Engineer: A phenylalanine on one of the target's helices meets several binder side chains at once. The target is Cucurbita pentatricopeptide repeat-containing protein At1g61870, mitochondrial-like, possibly a single domain, and the binder is a 74-residue minibinder.

Target sequence: MVSKGVKPNSSSYDAIIHGYGNVGDIELATKVLKSMLEDGHVSPSSRIYYSLIRSMVKEGEFDLALETCREIIKRRWVPPFEAMEGLVRGLVCISKVEEAKEVVEKTKKMLKGPAMDSWGKIEAALSL

Starting binder: SERFKAYAINNNGESAEVEVEIDDGRVFAIINGKKIELEDVTIFYSDDGTVVVEGFIEDEDDDYPYWTFFEIEQ

In silico complex, binder last:
């Protein structure tokens, strides 16, 4: 019931973006996020960004994933581990090693103990 | 089913040690005495064979904090 001046709430945007992200339709998911931001009445949740970045990495959209990662970190959220590992590997594969180092360095600063150790293993495996 | 003790951290940096259960493709965390099923889960292994699990957990405010669970004991 979006017609007649009723705007979607945050949960409605989340469900739509999450649905498109899960089926890998990054173009449609990003379009809905842009509409949400232009609306200005609700703020995107961490779930929206995490759904998007997981999908972007899965589909090999590493430049978009890097931009999304920077937004997650700017918002002071701890990025998702599997997606960040995939992003770091992807950036190395396309010869964007400095960007991969940036992701690892900034992510580790937000972590402790076993999580930081796990990132150390990824660094070593990729010679970063 | 499979159970292991894990270091858990969420998107806001909050952390705890909890148990994780993987049962027939479903993943549960025991947080504050409650068994909670993860949504949109990922299960993956590091190079040394340890398990990392992550997913969304709905809370009381219809938020879905994102949690990552790093295996710490066998």
């Amino acid at each position: 019931m979006v017609s007649k001046g009723v705007k979607p709430n945050s949960s409605s945007y989340d469900a739509i973006i999450h649905g498109y992200g899960n089926v890998g339709d990054i173009e449609l998911a990003t379009k809905v996020l842009k509409s949400m931001l232009e609306d200005g009445h609700v703020s995107p949740s961490s779930r929206i960004y995490y759904s998007l970045i997981r999908s972007m990495v899965k589909e090999g959209e590493f430049d978009l994933a890097l931009e999304t990662c920077r937004e997650i970190i700017k918002r002071r959220w701890v990025p998702p581990f599997e997606a960040m590992e995939g992003l770091v590997r992807g950036l190395v594969c396309i010869s964007k090693v400095e960007e991969a180092k940036e992701v690892v360095e900034k992510t580790k600063k937000m972590l402790k103990g076993p999580a930081m150790d796990s990132w150390g293993k990824i660094e070593a495996a990729l010679s970063l | 089913s499979e159970r292991f003790k894990a270091y858990a951290i969420n998107n806001n940096g909050e952390s705890a040690e909890v148990e994780v259960e993987i049962d027939d493709g479903r993943v549960f965390a025991i947080i504050n005495g409650k068994k909670i099923e993860l949504e949109d889960v990922t299960i993956f292994y590091s190079d040394d064979g340890t398990v990392v699990v992550e997913g969304f957990i709905e809370d009381e405010d219809d938020d879905y904090p994102y949690w990552t669970f790093f295996e710490i004991e066998q």

How do they fit together?

Analyst: The binder's strands lie against a mostly helical site. Binder Phe44, Val52, Glu54 and Phe70 surround that phenylalanine, target Phe81, while binder Phe56 and Tyr66 meet target Tyr50. All structures and binding effects here are computed and would need confirming by experiment. Each variant is built on and compared with the best design so far, the reference.

Engineer: Does Phe44Tyr with Tyr66Ile strengthen the binder's hold?

Analyst: No, predicted binding gets much weaker. Binder Tyr44 keeps target Phe81 but loses Glu82, and binder Ile66 keeps target Tyr50 but loses Pro80. A branched chain may cover less of that surface than a ring, though either replacement could be responsible.

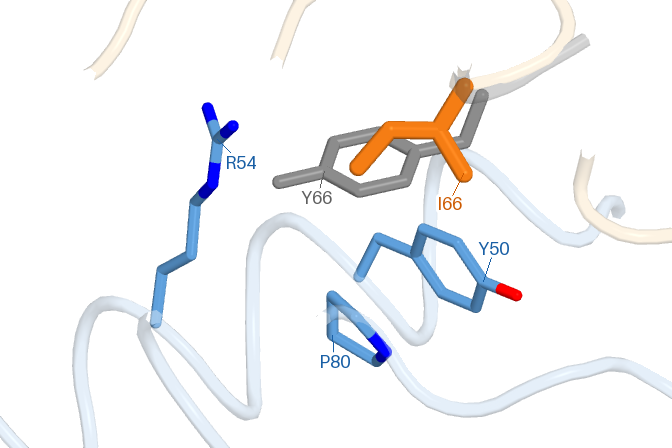
Tyr66Ile, with the old side chain gray, the new one orange, and target Tyr50, Arg54 and Pro80 blue. Here and below, any dashes link polar atoms that lie close in one sampled model; the text counts only contacts that most of the models share.

Engineer: Is binding diminished in the variant with Ile9Leu, Asp47Leu and Tyr66Asp?

Analyst: Yes, greatly diminished in the prediction, with no reliable placement of the binder. In the reference, binder Ile9 grazes target Met110 and Leu111, binder Asp47 has no lasting contact, and binder Tyr66 rests on target Tyr50 and Pro80. Losing that ring is a plausible but unproven cause.

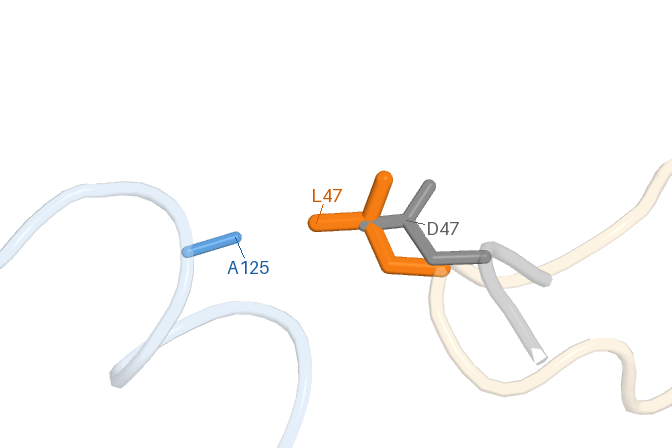
Asp47Leu near target Ala125, with the variant laid onto the reference's pose.

Engineer: Might Phe56Gln be expected to bind more poorly?

Analyst: Yes, poorer binding is expected. Binder Phe56 lies against target Arg47 and Tyr50, whereas glutamine finds no stable partner. Binder Glu39 and Asp40 also lose their salt bridges to target Arg47. A new bridge from binder Glu54 to target Arg54 apparently cannot compensate.

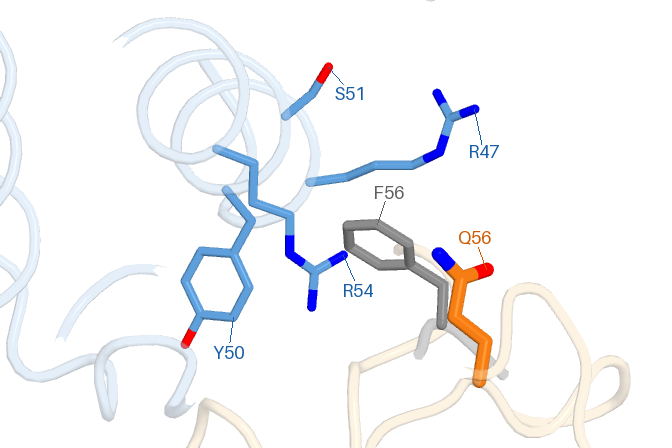
Phe56Gln with target Arg47, Tyr50, Ser51 and Arg54.

Engineer: Would one expect Gly13Arg to bind less well than the reference?

Analyst: No, better binding is expected, and it becomes the reference. Glycine only brushes target Val78, while arginine lies along Val78 and Met110, and binder Phe44 gains target Glu85. The added packing seems to outweigh having a positive charge near target Arg76.

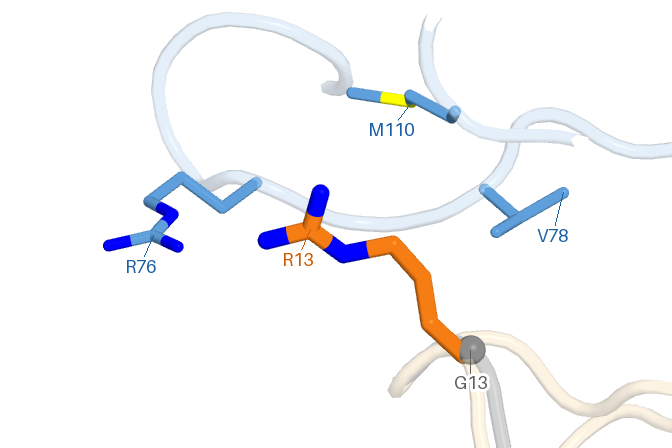
Gly13Arg with target Arg76, Val78 and Met110.

Engineer: Would Tyr64Asp with Phe70Met be preferred over the reference?

Analyst: No, the reference is predicted to bind better. Binder position 64 trades packing against target Arg47 for a salt bridge with it, and binder Met70 touches target Phe81, Ala115 and Ser118 as phenylalanine does. The contacts offer no clear explanation, though two aromatic surfaces are gone.

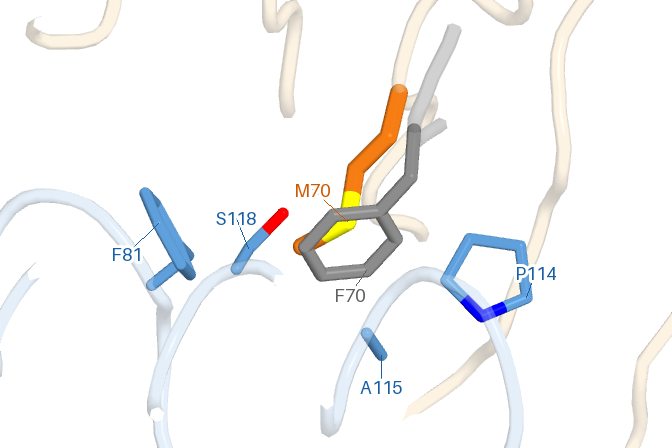
Phe70Met with target Phe81, Pro114, Ala115 and Ser118.

Engineer: Does Phe44Leu with Tyr66Asp tighten the hold on the target?

Analyst: No, computed binding is far weaker. Binder Leu44 keeps target Phe81 and exchanges Glu85 for Glu82. Binder Asp66 keeps target Tyr50 but loses Pro80, and polar links to target Arg47 and Arg54 disappear elsewhere. A small charged group probably suits those rings poorly, but its effect is not isolated.

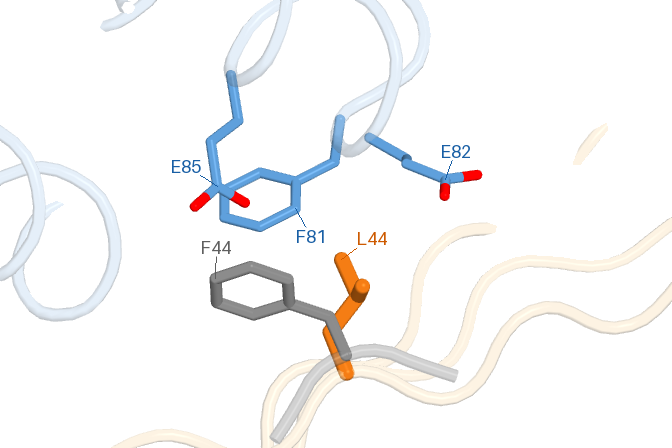
Phe44Leu with target Phe81, Glu82 and Glu85.

Engineer: Is binding diminished with Tyr64Leu and Tyr66Lys?

Analyst: Yes, predicted binding falls sharply. Binder Leu64 still meets target Arg47, and binder Lys66 still meets target Tyr50 and Pro80. However, binder Glu39 and Asp40 lose their bridges to target Arg47, with Asp40 turning to target Arg54. Reaching the same neighbors may not reproduce a flat ring's fit.

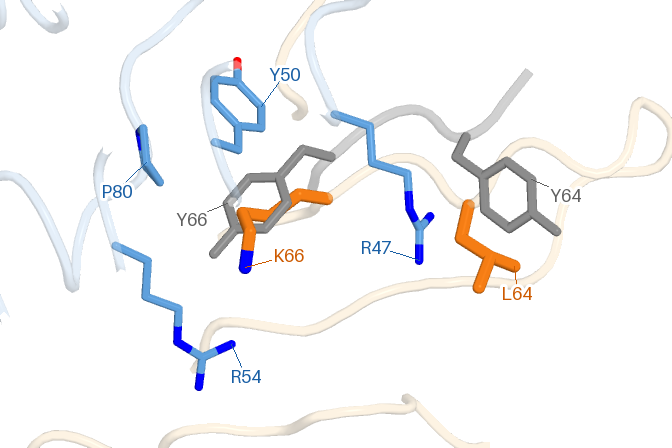
Tyr66Lys and Tyr64Leu with target Arg47, Tyr50, Arg54 and Pro80.

Engineer: Might the variant with Tyr7Ser and Asn10Gln bind more poorly?

Analyst: Yes, poorer binding is expected. Binder Tyr7 covers target Pro114 and Ala115, but serine reaches only Pro114, and binder position 10 loses its faint touch on target Val78. The binder shifts, and its Asn11 loses both target Tyr50 and a backbone hydrogen bond with Val78, which may account for the decline.

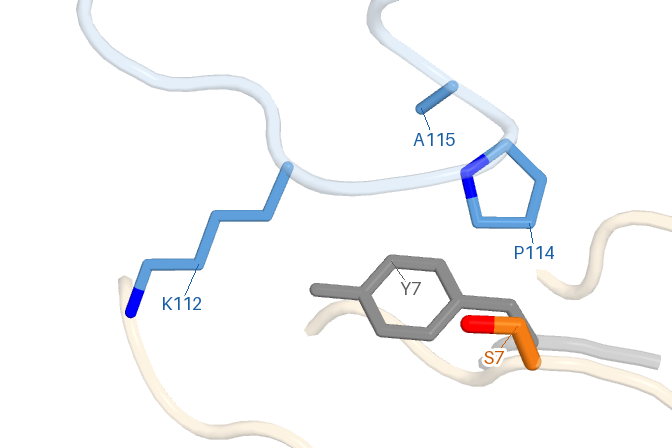
Tyr7Ser with target Lys112, Pro114 and Ala115.

Engineer: Would Asn11Glu with Ser15Asp be predicted to bind less well than the reference?

Analyst: No, better binding is predicted, and both replacements are carried forward. Binder Glu11 keeps target Tyr50 and the backbone bond to Val78, adding a hydrogen bond to target Ser46 and packing against Trp77. Binder position 15, previously unengaged, forms a salt bridge with target Lys112. Either gain could explain the improvement.

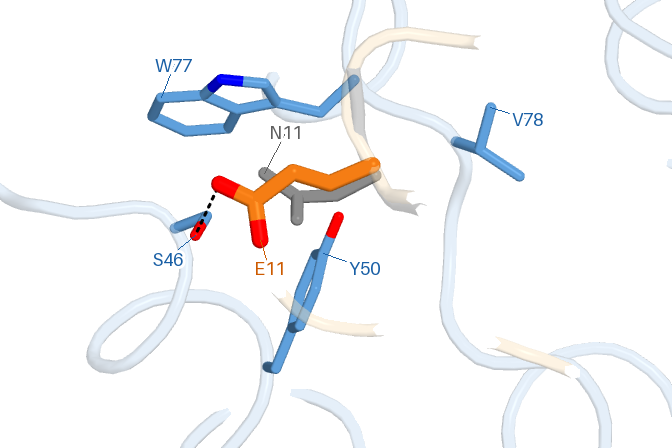
Asn11Glu with target Ser46, Tyr50, Trp77 and Val78.

Engineer: Would Asp40Tyr be preferred for engaging the target?

Analyst: No, the reference is modelled as binding better. Binder position 40 keeps its backbone hydrogen bond to target Arg54, and the ring adds contact with target His18. These contacts do not explain the loss, though removing a negative charge near target Arg47 and Arg54 might.

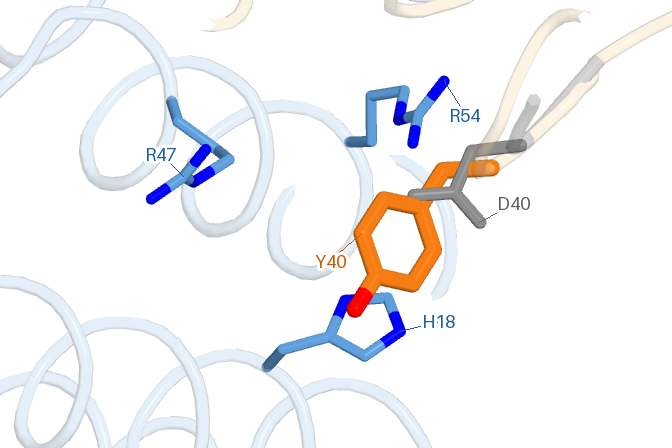
Asp40Tyr with target His18, Arg47 and Arg54.

Engineer: Do Tyr7Phe, Phe56Tyr and Tyr66Lys together strengthen binding?

Analyst: No, predicted binding is much weaker, and no dependable arrangement emerges. In the reference all three binder rings touch the target, with Tyr66 also hydrogen bonding to target Arg54. Lysine is the most drastic change, since the others only remove or add a hydroxyl, but blaming it is an inference.

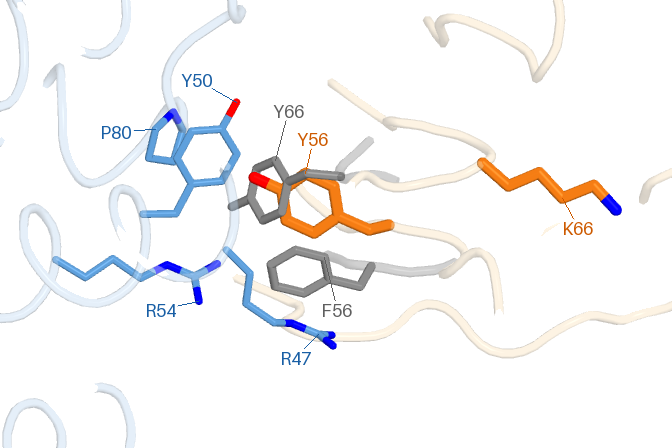
Phe56Tyr and Tyr66Lys laid onto the reference's pose, with target Arg47, Tyr50, Arg54 and Pro80.

Engineer: Is binding diminished in the Phe56Trp variant?

Analyst: No, it is predicted to be about the same, so the reference stays. Tryptophan keeps target Arg47 and Tyr50 and also reaches target Ser46. Set beside glutamine, this suggests that an aromatic face matters here and extra size adds little.

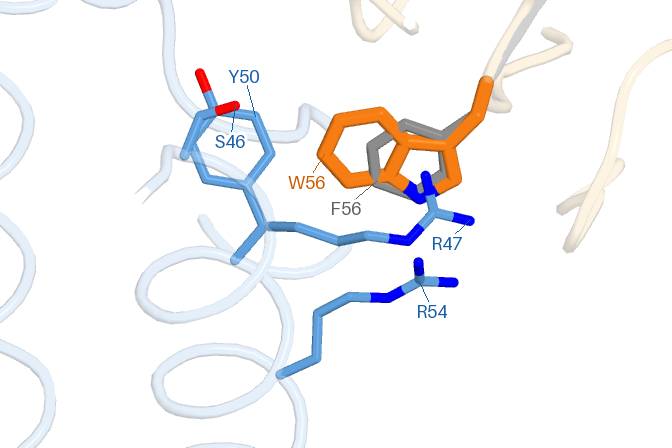
Phe56Trp with target Ser46, Arg47, Tyr50 and Arg54.

Engineer: Might Arg13Met, Val52Met and Phe70Ile together bind more poorly?

Analyst: Yes, far poorer binding is expected, and the new contacts are too uncertain to describe. In the reference, binder Arg13 leans on target Met110, while binder Val52 and Phe70 both meet target Phe81. Reshaping two neighbors of that ring may spoil the fit, but the three effects cannot be separated.

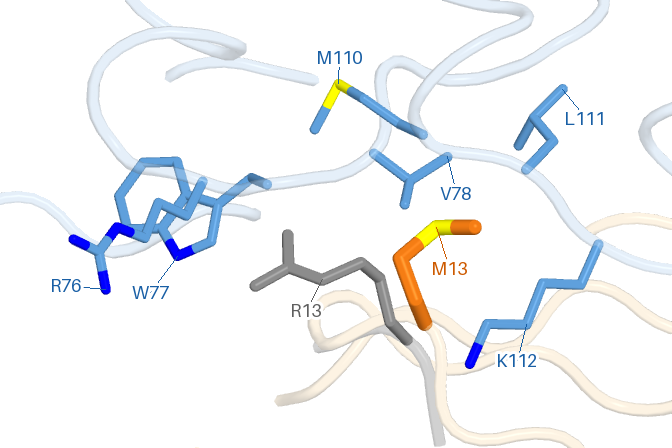
Arg13Met with target Arg76, Val78 and Met110 among the residues drawn.

Engineer: Would the variant with Tyr7Asn, Ile9Asn and Asp40Glu be expected to bind less well than the reference?

Analyst: Yes, it is predicted to bind far less well, without a trustworthy pose. In the reference, binder Tyr7 and Ile9 cover target Pro114, Ala115 and Leu111, and the backbone of binder Asp40 bonds to target Arg54. Polar asparagines probably suit the nonpolar patch badly, although the glutamate may contribute.

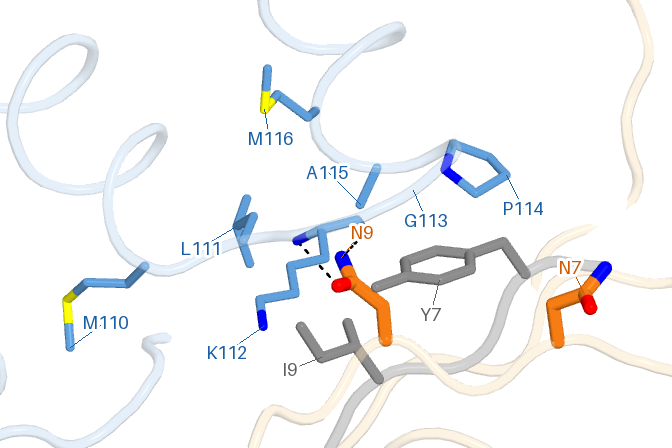
Ile9Asn and Tyr7Asn with the target stretch from Met110 to Met116.

Engineer: Would the variant with Thr42Ile, Ser46Phe and Pro65Val be preferred?

Analyst: Yes, it is predicted to bind better, and all three replacements enter the reference. Binder Ser46 has no regular partner, whereas phenylalanine there reaches target Phe81, Ser118, Lys121 and Ile122. Binder Ile42 keeps target Glu82 and adds Arg54. Binder position 65 makes no lasting contact either way. Broader packing is the likely benefit, though no replacement earns the credit alone.

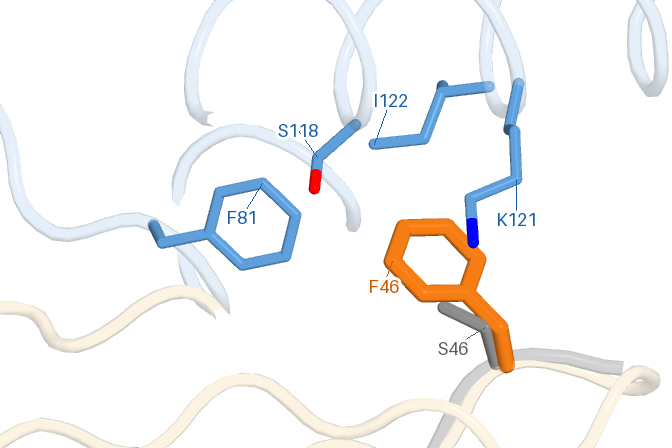
Binder Ser46Phe with target Phe81, Ser118, Lys121 and Ile122.

Engineer: Does Tyr66His with Phe70Tyr strengthen the hold?

Analyst: No, computed binding stays roughly where it is, and neither is kept. Binder His66 retains target Tyr50 and Pro80 but gives up Arg54. Binder Tyr70 keeps target Phe81, Pro114, Ala115 and Ser118. Both positions remain aromatic, which may be why the pair is tolerated.

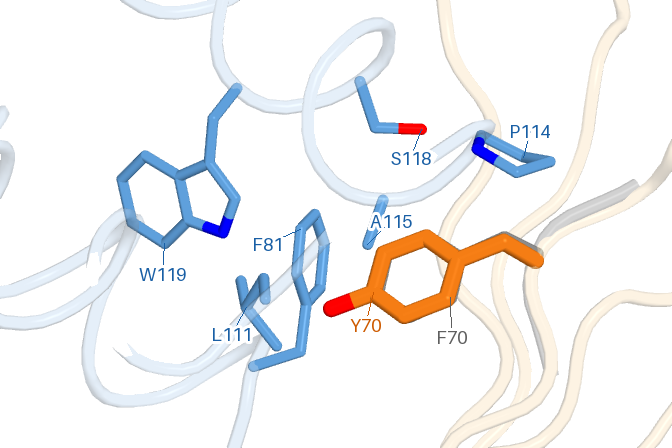
Phe70Tyr with target residues including Phe81, Pro114, Ala115 and Ser118.

Engineer: Is binding diminished in the Glu11Met variant?

Analyst: No, predicted binding is essentially unchanged, and the reference stands. Methionine touches target Ser46 without the hydrogen bond and loses Tyr50, but keeps target Trp77 and the backbone bond to Val78. Binder Glu39 also gains a bridge to target Arg47. The charge at binder position 11 therefore seems dispensable.

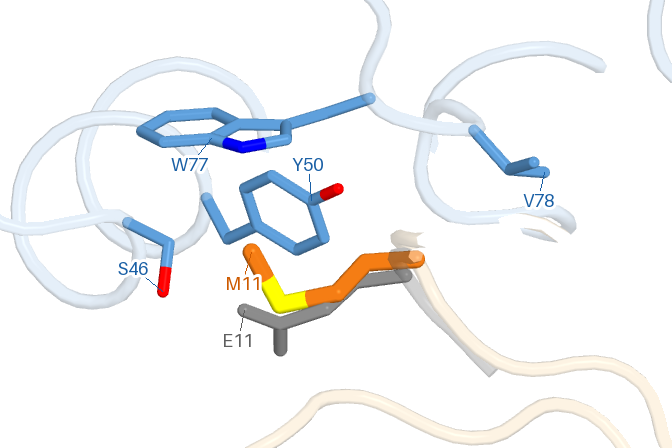
Glu11Met with target Ser46, Tyr50, Trp77 and Val78.

Engineer: Might Tyr7Gln with Glu54Tyr be expected to bind more poorly?

Analyst: Yes, much poorer binding is expected. Binder Glu54 hydrogen bonds to the backbone of target Phe81 and Glu82, whereas tyrosine merely rests against them. Binder Gln7 keeps target Pro114 and trades packing on Ala115 for bonds to the backbone of target Lys112 and Ala115. Losing the glutamate's anchoring may be costly, as may losing the ring at position 7.

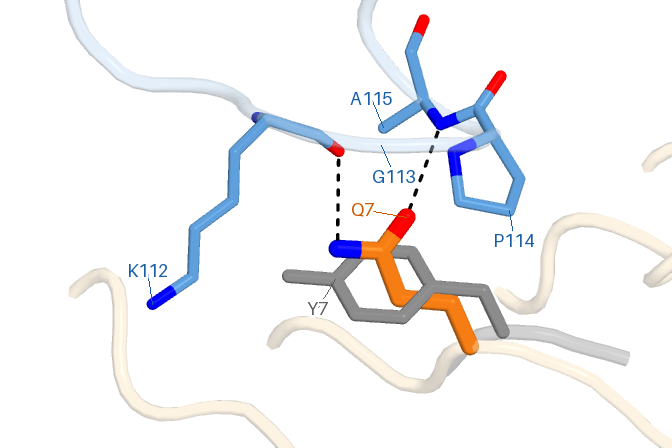
Tyr7Gln with target Lys112, Gly113, Pro114 and Ala115.

Engineer: Would one expect Val52Trp to bind less well than the reference?

Analyst: Yes, predicted binding is far weaker. Tryptophan keeps valine's contact with target Phe81 and adds Ile122, but binder Phe44 and Phe46 both lose Phe81. The bulky ring appears to crowd out its own neighbors.

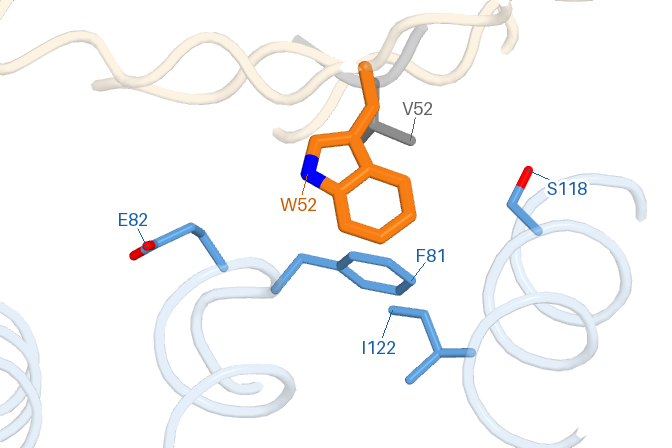
Val52Trp with target Phe81, Glu82, Ser118 and Ile122.

Engineer: Which design comes out best overall?

Analyst: The one carrying Asn11Glu, Gly13Arg, Ser15Asp, Thr42Ile, Ser46Phe and Pro65Val. It is predicted to bind far better than the start, with a confidently modelled interface.

Final binder: SERFKAYAINENREDAEVEVEIDDGRVFAIINGKKIELEDVIIFYFDDGTVVVEGFIEDEDDDYVYWTFFEIEQ

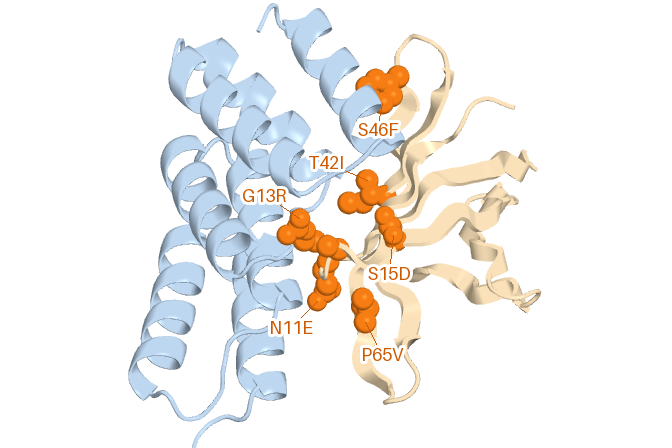
The final complex, with the target pale blue, the binder pale orange and side chains that differ from the start as orange spheres.

Engineer: What does this target want from a binder?

Analyst: The predictions favor enclosing target Phe81 with aromatic rings at binder positions 44, 46 and 70, a compact valine at 52, and a glutamate at 54 that bonds to the target's backbone. Toward target Arg47, Tyr50 and Pro80, they favor aromatics at binder positions 56 and 66, with an aspartate nearby at 40. Binder Ile42 adds packing against target Arg54 and Glu82.

Elsewhere, they favor binder Tyr7 and Ile9 over target Leu111, Pro114 and Ala115, and a long side chain such as arginine at binder position 13 against target Val78 and Met110. Binder position 11 pairs with the backbone of target Val78 and accepts glutamate or methionine, while binder Asp15 complements target Lys112.

Single replacements argue against tryptophan at binder position 52, glutamine at 56 and tyrosine at 40. Less directly, because they come only in combinations, the predictions also disfavor nonaromatic residues at binder positions 7, 66 and 70, and giving up binder Glu54.